Nanobody mutations against a Pseudomonas Rieske domain-containing protein

Target, a Rieske domain-containing protein from Pseudomonas (possibly one domain of it): MTFHAVASLDQLDEHRPLRVQAGTEDIVLVRQGERVRAYQANCPHEGAPLEQGAVCGGLLICPWHKAAFAVDEGAVCEPPALAGLRRHAVQVRDGQVWGDEQALPEAKDHSLTVDAHL

Starting nanobody (VHH), numbered sequentially along the chain: QVQLVESGGGLVQAGGSLRLSCAASGYIDSIMLMGWYRQAPGKERELVAGIFLSGGSTYYADSVKGRFTISRDNAKNTVYLQMNSLKPEDTAVYYCAAITDDNLESLYWGQGTQVTVSS

Here is the predicted structure of the unmutated complex.
Amino acid sequence: MTFHAVASLDQLDEHRPLRVQAGTEDIVLVRQGERVRAYQANCPHEGAPLEQGAVCGGLLICPWHKAAFAVDEGAVCEPPALAGLRRHAVQVRDGQVWGDEQALPEAKDHSLTVDAHL
Amino acid sequence: QVQLVESGGGLVQAGGSLRLSCAASGYIDSIMLMGWYRQAPGKERELVAGIFLSGGSTYYADSVKGRFTISRDNAKNTVYLQMNSLKPEDTAVYYCAAITDDNLESLYWGQGTQVTVSS
Repeated sequence: MTFHAVASLDQLDEHRPLRVQAGTEDIVLVRQGERVRAYQANCPHEGAPLEQGAVCGGLLICPWHKAAFAVDEGAVCEPPALAGLRRHAVQVRDGQVWGDEQALPEAKDHSLTVDAHL
Repeated sequence: QVQLVESGGGLVQAGGSLRLSCAASGYIDSIMLMGWYRQAPGKERELVAGIFLSGGSTYYADSVKGRFTISRDNAKNTVYLQMNSLKPEDTAVYYCAAITDDNLESLYWGQGTQVTVSS
């Protein structure tokens, strides 16, 4: 784990992802109240810069093709993305946001199970 | 520009079922997502289930997966939430919501319908 100070908490708007750099890795920060989550900075579909998207209704929405990801887990909710977002560990210490350069090894993908009749 | 009208809430015993309906009217051609959110007393409003109108993909929160089913009647611009195996923890005001492709920063909300699950 390699944590970097990447932002102050006051920089984070609950409706907009913030792109920051943790070491050599770009990540986006998403704030929900006092919680901060970090995800890969580019959409897995075609690499859209997620900081240009929106956070609305618990969803992170890609600016180019409107792929949607659940903020709580980064799980893909809407094609064209077929995979969820890689997650990065985050710590908030004294109003500072620290992000781990290394992605967590696990992603959850809820949208690949779209068959509601099961 | 988008109006949402919910119906179907009520009081039900644990283990029972309810079906919520949400009819959309107004400028509905730009709707990309319709969904259901819920808010229990003292808690923040949370996304429960959503349906994306372009491809019909669905999303469910883990707490309701396998028990709730969202569906759409395209002819009526109506979205349904079938809620089965209800638990007291499901007690909340349920809100229909929509996101349009021209305003990704705001949700359109219905007025809410109370669901109460007694033990």

All structures and changes in binding described here were predicted computationally, and none was measured in an experiment.

1. I51H in CDR2 and L107P in CDR3 were together predicted to be beneficial, and the mutant became the incumbent. Binder position 51 had no stable contact as either residue, while Pro107 lay against target Cys56 and Gly57 as the leucine had. The nanobody shifted, however, bringing its Phe52, Lys65 and Leu104 against target Leu59, Ser111 and Ala54, respectively. The gain may have come from this repositioning.

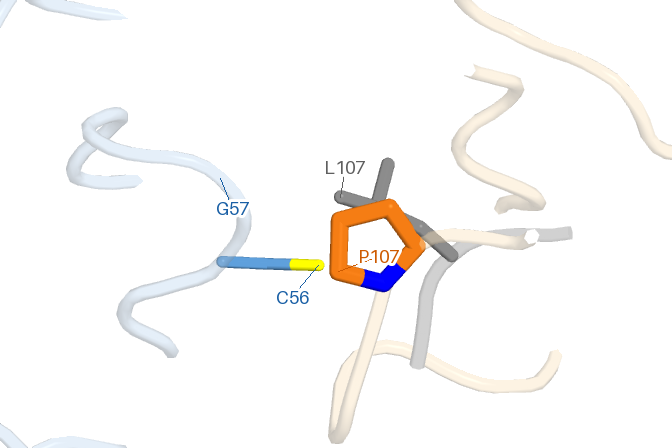
L107P beside target Cys56 and Gly57, with the old side chain gray, the new one orange and target residues blue. Only one of the repeated predictions is pictured each time, with dashes for its possible hydrogen bonds; the text counts only contacts that most of the models share.

2. Y59L in CDR2 with P107T gave a poorer predicted binder and was dropped. In the incumbent, Tyr59 rested on target Ala70 and Cys77, and Pro107 on target Cys56 and Gly57. The mutant could not be placed reliably, so its contacts were unknown. Either the loss of the aromatic ring or a hydroxyl at a largely nonpolar contact could have been responsible.

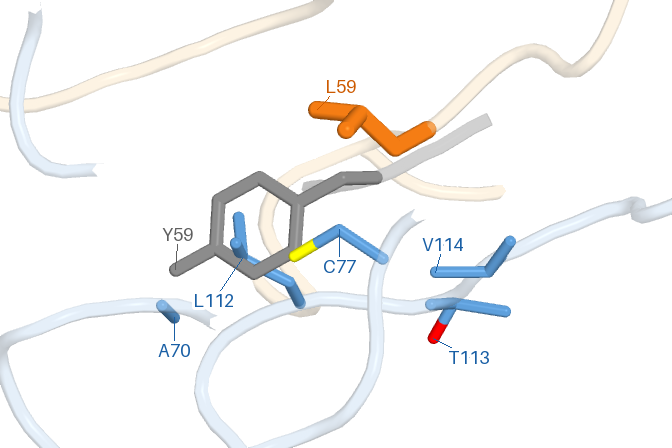
Y59L near target Ala70, Cys77 and Leu112 to Val114.

3. The CDR3 pair I99V and P107Q was predicted to be strongly deleterious. Binder Ile99 and Pro107 had both leaned on target Cys56, and no dependable binding mode emerged without them. Shortening one side chain while making the other polar may have undermined that shared patch.

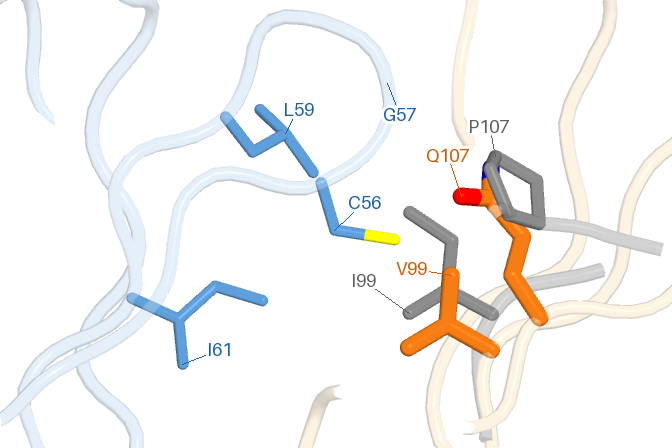
I99V and P107Q with target Cys56, Gly57, Leu59 and Ile61.

4. G55Y in CDR2 and D101Y in CDR3 made a better predicted binder, and both were kept. Binder Gly55 had only grazed target Glu78, whereas Tyr55 packed against Glu78 and Pro79 and shared a main-chain hydrogen bond with target Asp115. Binder Tyr101 settled on target Lys66, which the aspartate had hardly reached. Framework Asp62 also gained a salt bridge to target Lys108, though it came near the like-charged target Glu73. The added ring surface plausibly helped, but neither tyrosine could be credited alone.

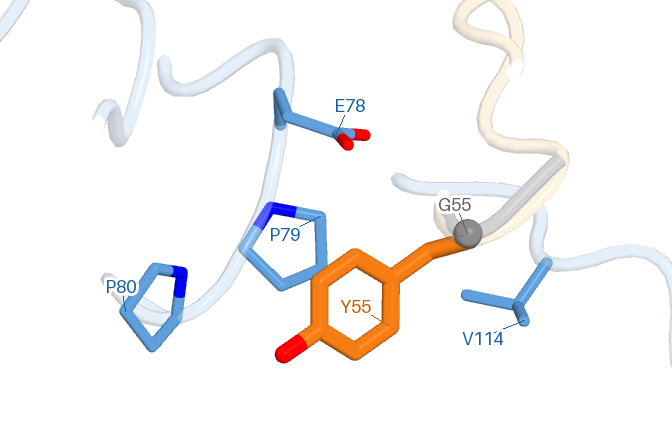
G55Y with target Glu78, Pro79, Pro80 and Val114.

5. T58I in CDR2, combined with E105R in CDR3, was predicted to be beneficial and replaced the incumbent. Binder Ile58 kept the threonine's main-chain hydrogen bond to target Thr113 and added packing on Thr113 and Asp115. Binder Glu105, salt-bridged to target Arg16 in the starting design, had by now only skimmed target His15 and Cys56. Arg105 made a backbone hydrogen bond to His15, despite putting a positive charge near Arg16. Binder His51 also began to touch and hydrogen-bond to target Asp115, so a closer fit of CDR2 may have contributed.

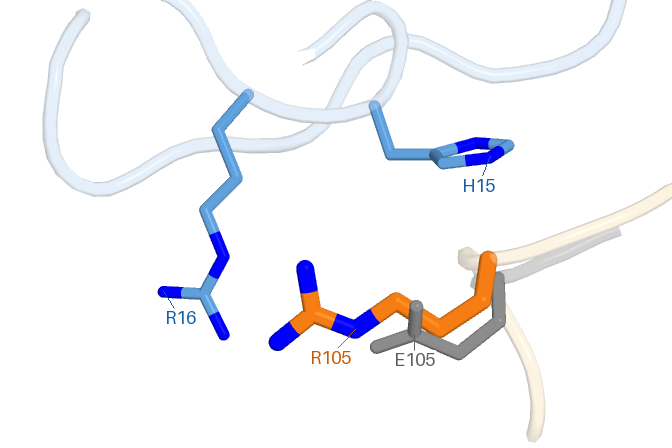
E105R beside target His15 and Arg16.

6. L33I in CDR1 with P107R yielded a much poorer predicted binder, whose position on the target was uncertain. Binder Leu33 had been in marginal contact with target Leu59, and Pro107 had sat on target Cys56. A long, charged arginine seemed ill suited to that nonpolar spot, although the isoleucine's part could not be separated out.

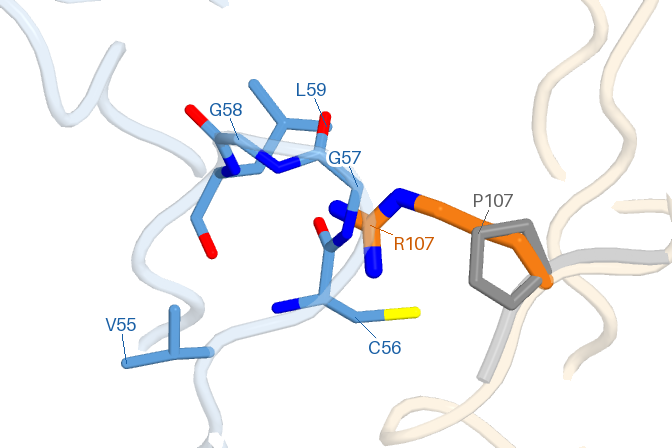
P107R laid onto the incumbent's pose, with target Val55 to Leu59.

7. L104V, a single CDR3 mutation, was predicted to be strongly deleterious. Binder Leu104 had spanned target Ala54, Ile61 and Lys66, but valine reached only Ile61. The neighboring Arg105 traded its hydrogen bond to target His15 for contacts with target Gly53 and Ala54, and binder Tyr55 lost its packing on target Glu78. Valine, a carbon shorter and branched nearer the backbone, was probably unable to fill the site.

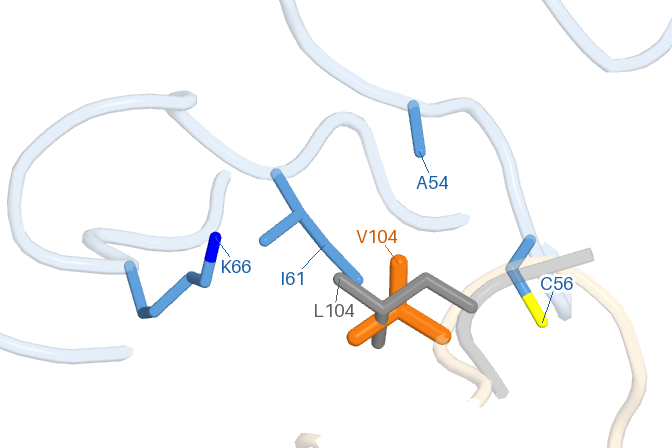
L104V among target Ala54, Cys56, Ile61 and Lys66.

8. With F52R in CDR2 and L104M in CDR3, the nanobody was a far poorer predicted binder. Its Phe52 had contacted target Leu59, Ala68, Cys77 and Glu78, and its Leu104 target Ala54, Ile61 and Lys66. No trustworthy complex was obtained for the mutant. Arginine could in principle pair with Glu78, but a charge on this mostly nonpolar surface was likely costly, and the more flexible methionine may have added to the loss.

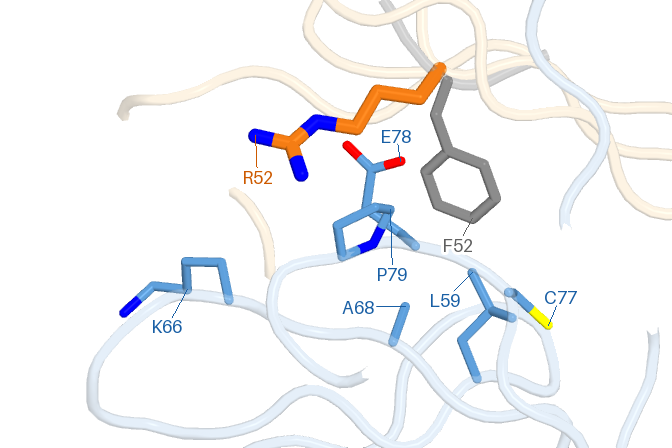
F52R superimposed on the incumbent's pose, near target Leu59, Ala68, Cys77 and Glu78.

9. L104F and S106A, both in CDR3, were predicted to be highly deleterious. Binder Phe104 touched target Ala54, Ile61 and Lys66 just as leucine had, and binder residue 106 remained at the fringe of target Cys56. The one evident loss was the backbone hydrogen bond from binder Arg105 to target His15. The bulkier ring may have disturbed the loop, but the contacts did not account for so large an effect.

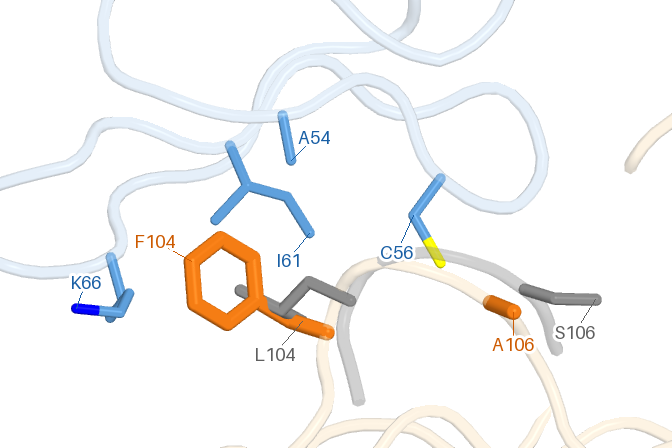
L104F and S106A with target Ala54, Cys56, Ile61 and Lys66.

10. S57G alone, in CDR2, produced a better predicted binder and was carried forward. Binder Ser57 had packed against and hydrogen-bonded to target Glu78, and glycine bonded to the same residue through its backbone. Framework Lys65 also gained a salt bridge to target Asp109. Having no side chain and more backbone freedom, glycine may have let the loop fit around Glu78 with less strain.

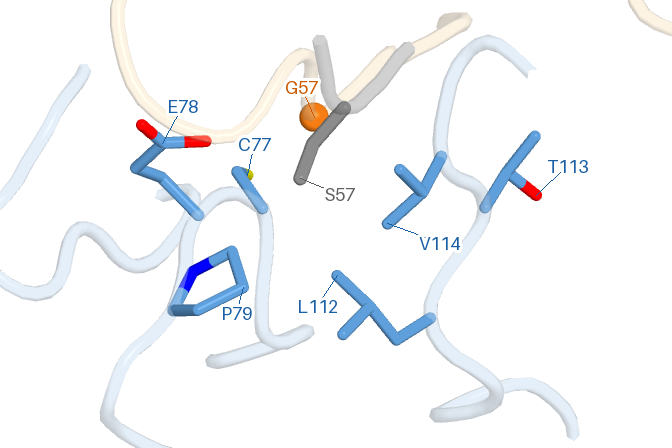
S57G near target Cys77 to Pro79 and Leu112 to Val114.

11. The CDR2 mutations Y55P and Y59F were predicted to be severely deleterious. Binder Pro55 still touched target Glu78 but lacked the tyrosine's backbone hydrogen bond to it and the packing on target Pro79. Binder Phe59 kept target Cys77 and exchanged Ala70 for Leu59. The nanobody moved, separating its His51 from target Asp115 and its Leu47 from target Leu59. Proline is rigid and has no backbone NH to donate, which could explain the disruption, though the hydroxyl removed at binder position 59 might also have mattered.

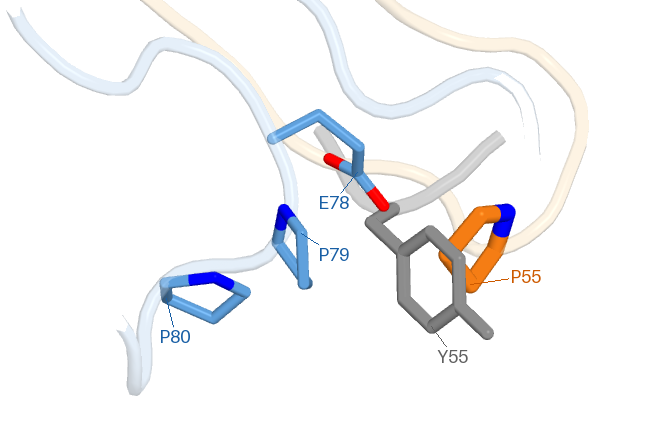
Y55P beside target Glu78, Pro79 and Pro80.

12. S54E in CDR2 was predicted to be neutral, so the incumbent stayed. Serine and glutamate alike made only glancing contact with target Glu78, which probably explained why a negative charge was tolerated there. The salt bridge from binder Lys65 to target Asp109 disappeared without evident cost.

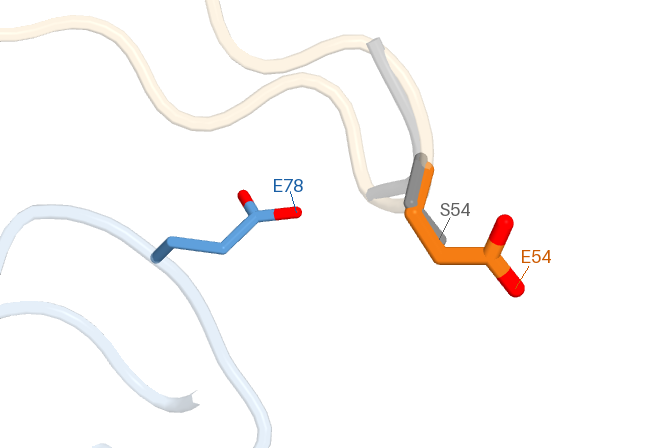
S54E next to target Glu78.

13. L33Y in CDR1, together with the CDR3 reversion Y101D, left predicted binding about unchanged and was not adopted. Binder Tyr33 packed against target Leu59, which leucine had only brushed, while Asp101 gave up the tyrosine's contact with target Lys66 and formed no steady salt bridge in its place. Binder Met32 and Leu47 also came away from target Ile61 and Leu59, respectively. Gains and losses may have cancelled, or each may have been small.

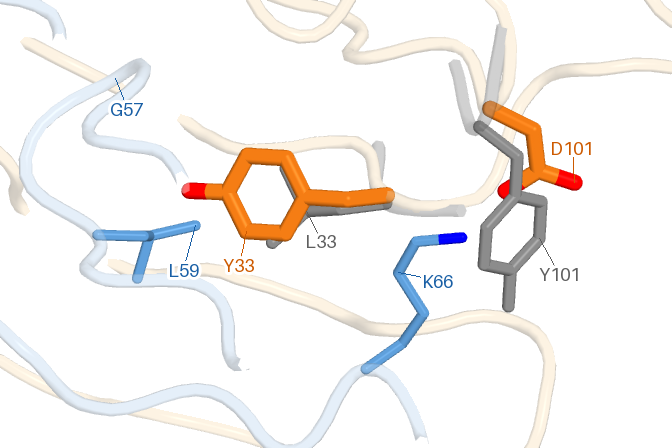
L33Y and Y101D with target Gly57, Leu59 and Lys66.

14. L33Y paired with the reversion P107L was predicted to be beneficial, and this mutant became the incumbent. Binder Tyr33 again met target Leu59 as framework Leu47 left it. Binder Leu107 covered target Cys56 and Gly57, where proline had by then touched only Cys56. Elsewhere in CDR3, Leu104 left target Ala54 and took over target Lys66 from Tyr101, and Arg105 hydrogen-bonded to the backbone of target His15. Comparison with mutant 13 suggested a contribution from Leu107, but the two also differed at position 101.

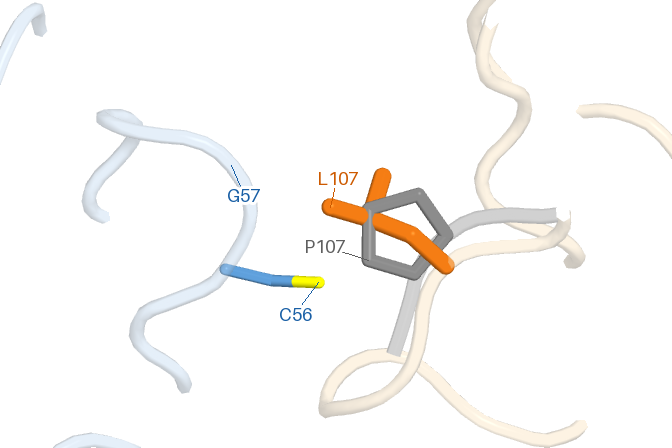
P107L beside target Cys56 and Gly57.

15. The single CDR2 mutation Y59V made a poorer predicted binder. Binder Tyr59 had bridged target Ala70 and Cys77, and valine held only Cys77. A new hydrogen bond from binder Ser54 to target Glu78 did not make up the difference. The tyrosine's reach appeared to matter, in keeping with the earlier double mutants carrying leucine or phenylalanine there.

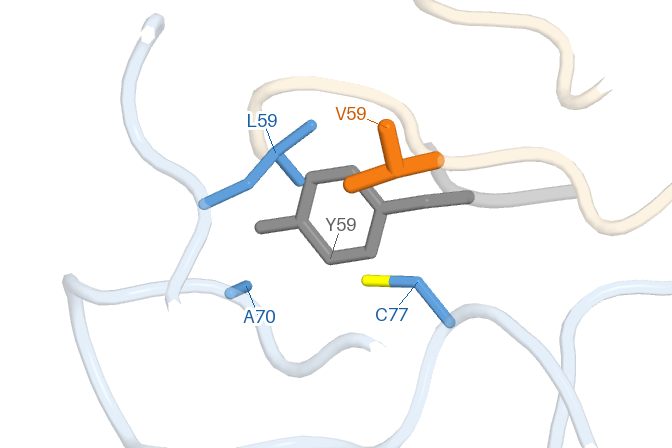
Y59V with target Leu59, Ala70 and Cys77.

16. G57R in CDR2 and L104F in CDR3 were predicted to be strongly deleterious in combination. Binder Arg57 lay against target Pro79 but lost the glycine's backbone hydrogen bond to target Glu78. Binder Tyr55 lost its own bond to Glu78, and His51 parted from target Asp115. Binder Phe104 added target Ala54 to the leucine's contacts with Ile61 and Lys66. The losses clustered in CDR2, suggesting crowding by the arginine, but L104F had also been present in mutant 9 and could have shared the blame.

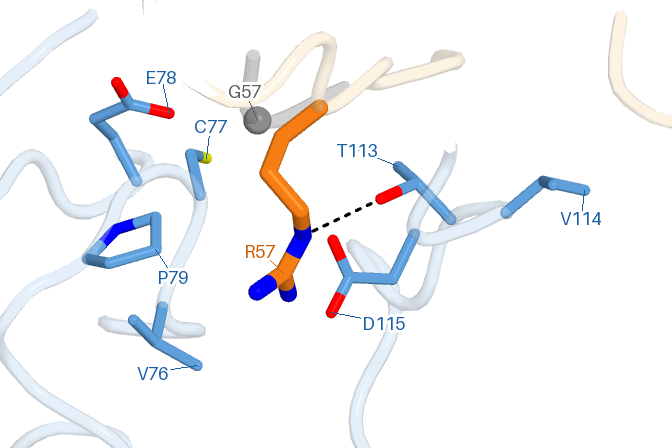
G57R near target Val76 to Pro79 and Thr113 to Asp115.

17. H51E in CDR2 with L107Y in CDR3 gave a much poorer predicted binder that had no well-defined place on the target. Binder His51 had hydrogen-bonded to target Asp115 and packed against it and Leu118, so a glutamate there may have been repelled by the aspartate. Tyrosine may also have been too large or polar for the spot that binder Leu107 had occupied on target Cys56 and Gly57.

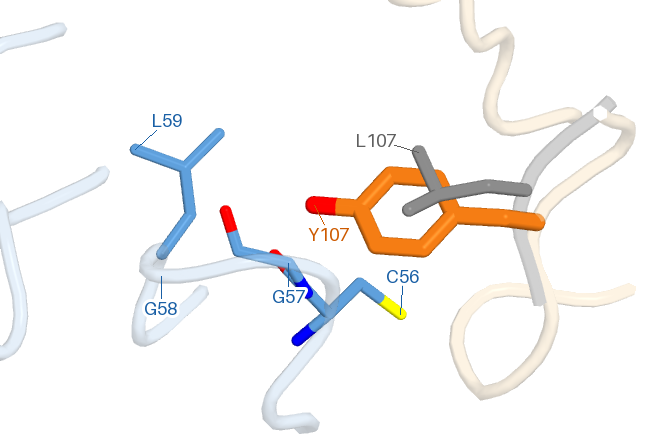
L107Y alongside target Cys56 to Leu59.

18. F52V and Y55L, both in CDR2, were predicted to be highly deleterious. Binder Phe52 had covered target Leu59, Ala68, Cys77 and Glu78, with Tyr55 alongside on target Glu78 and Pro79. The mutant complex was too uncertain for new contacts to be read. Replacing both rings with smaller aliphatic groups probably removed much of the loop's packing surface.

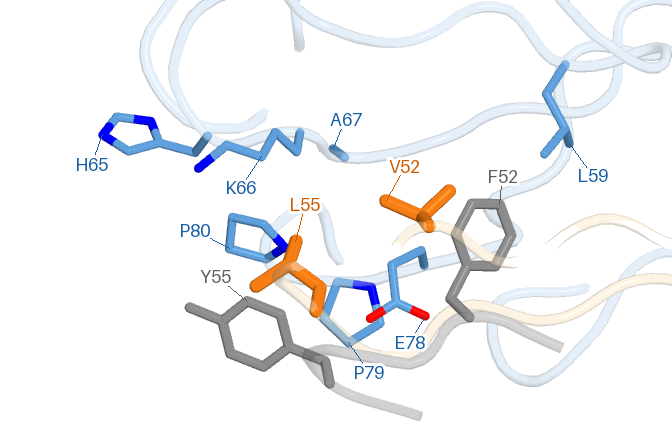
F52V and Y55L with target residues including Leu59, Glu78 and Pro79.

19. G57K by itself, in CDR2, resulted in a far poorer predicted binder. Binder Gly57 had made a backbone hydrogen bond to target Glu78, and with lysine no reliable bound arrangement was found. Although the two charges were complementary, the results for serine, arginine and lysine together suggested that space or backbone shape mattered more than charge here.

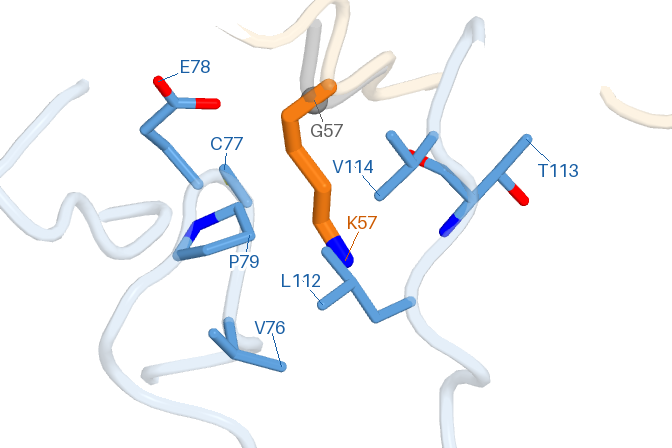
G57K laid onto the incumbent's pose, with target Val76 to Pro79 and Leu112 to Val114.

The best design was mutant 14, a far better predicted binder than the starting nanobody, with a confidently modelled interface. It carried L33Y, I51H, G55Y, S57G, T58I, D101Y and E105R, with position 107 returned to leucine.

Final sequence: QVQLVESGGGLVQAGGSLRLSCAASGYIDSIMYMGWYRQAPGKERELVAGHFLSYGGIYYADSVKGRFTISRDNAKNTVYLQMNSLKPEDTAVYYCAAITYDNLRSLYWGQGTQVTVSS

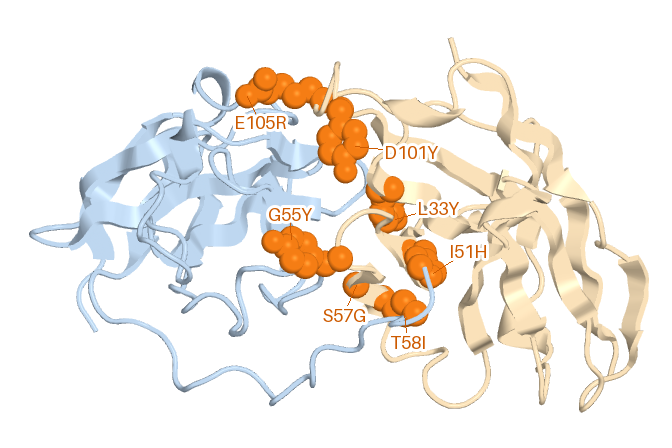
The whole final complex, with the target pale blue, the binder pale orange and side chains that differ from the start as orange spheres.

Against this target, the predictions favored a CDR2 with aromatic side chains and a close-fitting backbone. Binder Phe52 covered target Leu59, Ala68, Cys77 and Glu78, flanked by Tyr55 on target Glu78 and Pro79 and by Tyr59 on target Ala70 and Cys77. Glycine was preferred at binder position 57, where the backbone bonded to Glu78. Binder His51, Gly56 and Ile58 held the target's C-terminal stretch through hydrogen bonds and packing at Thr113, Asp115 and Leu118.

In CDR3, the predictions favored medium-sized aliphatic residues: Leu104 on target Ile61 and Lys66, and Ile99 and Leu107 around target Cys56. Binder Arg105 added hydrogen bonds to the target backbone at His15 and Gly53. Outside these loops, binder Tyr33, Tyr37 and Glu44 met target Leu59, Gly57 and Arg35, respectively, while binder position 54 lay at the edge of the interface and tolerated glutamate.

The clearest changes to avoid, each isolated by a single mutation, were shortening binder Leu104 or Tyr59 to valine and replacing binder Gly57 with lysine. Less certainly, since they came in pairs, the predictions disfavored polar or charged residues at binder position 107, phenylalanine or methionine at 104, glutamate at 51, arginine at 57 and loss of the ring at 52 or 55. Overall, they favored fitted packing and backbone hydrogen bonds over simply matching the target's charges.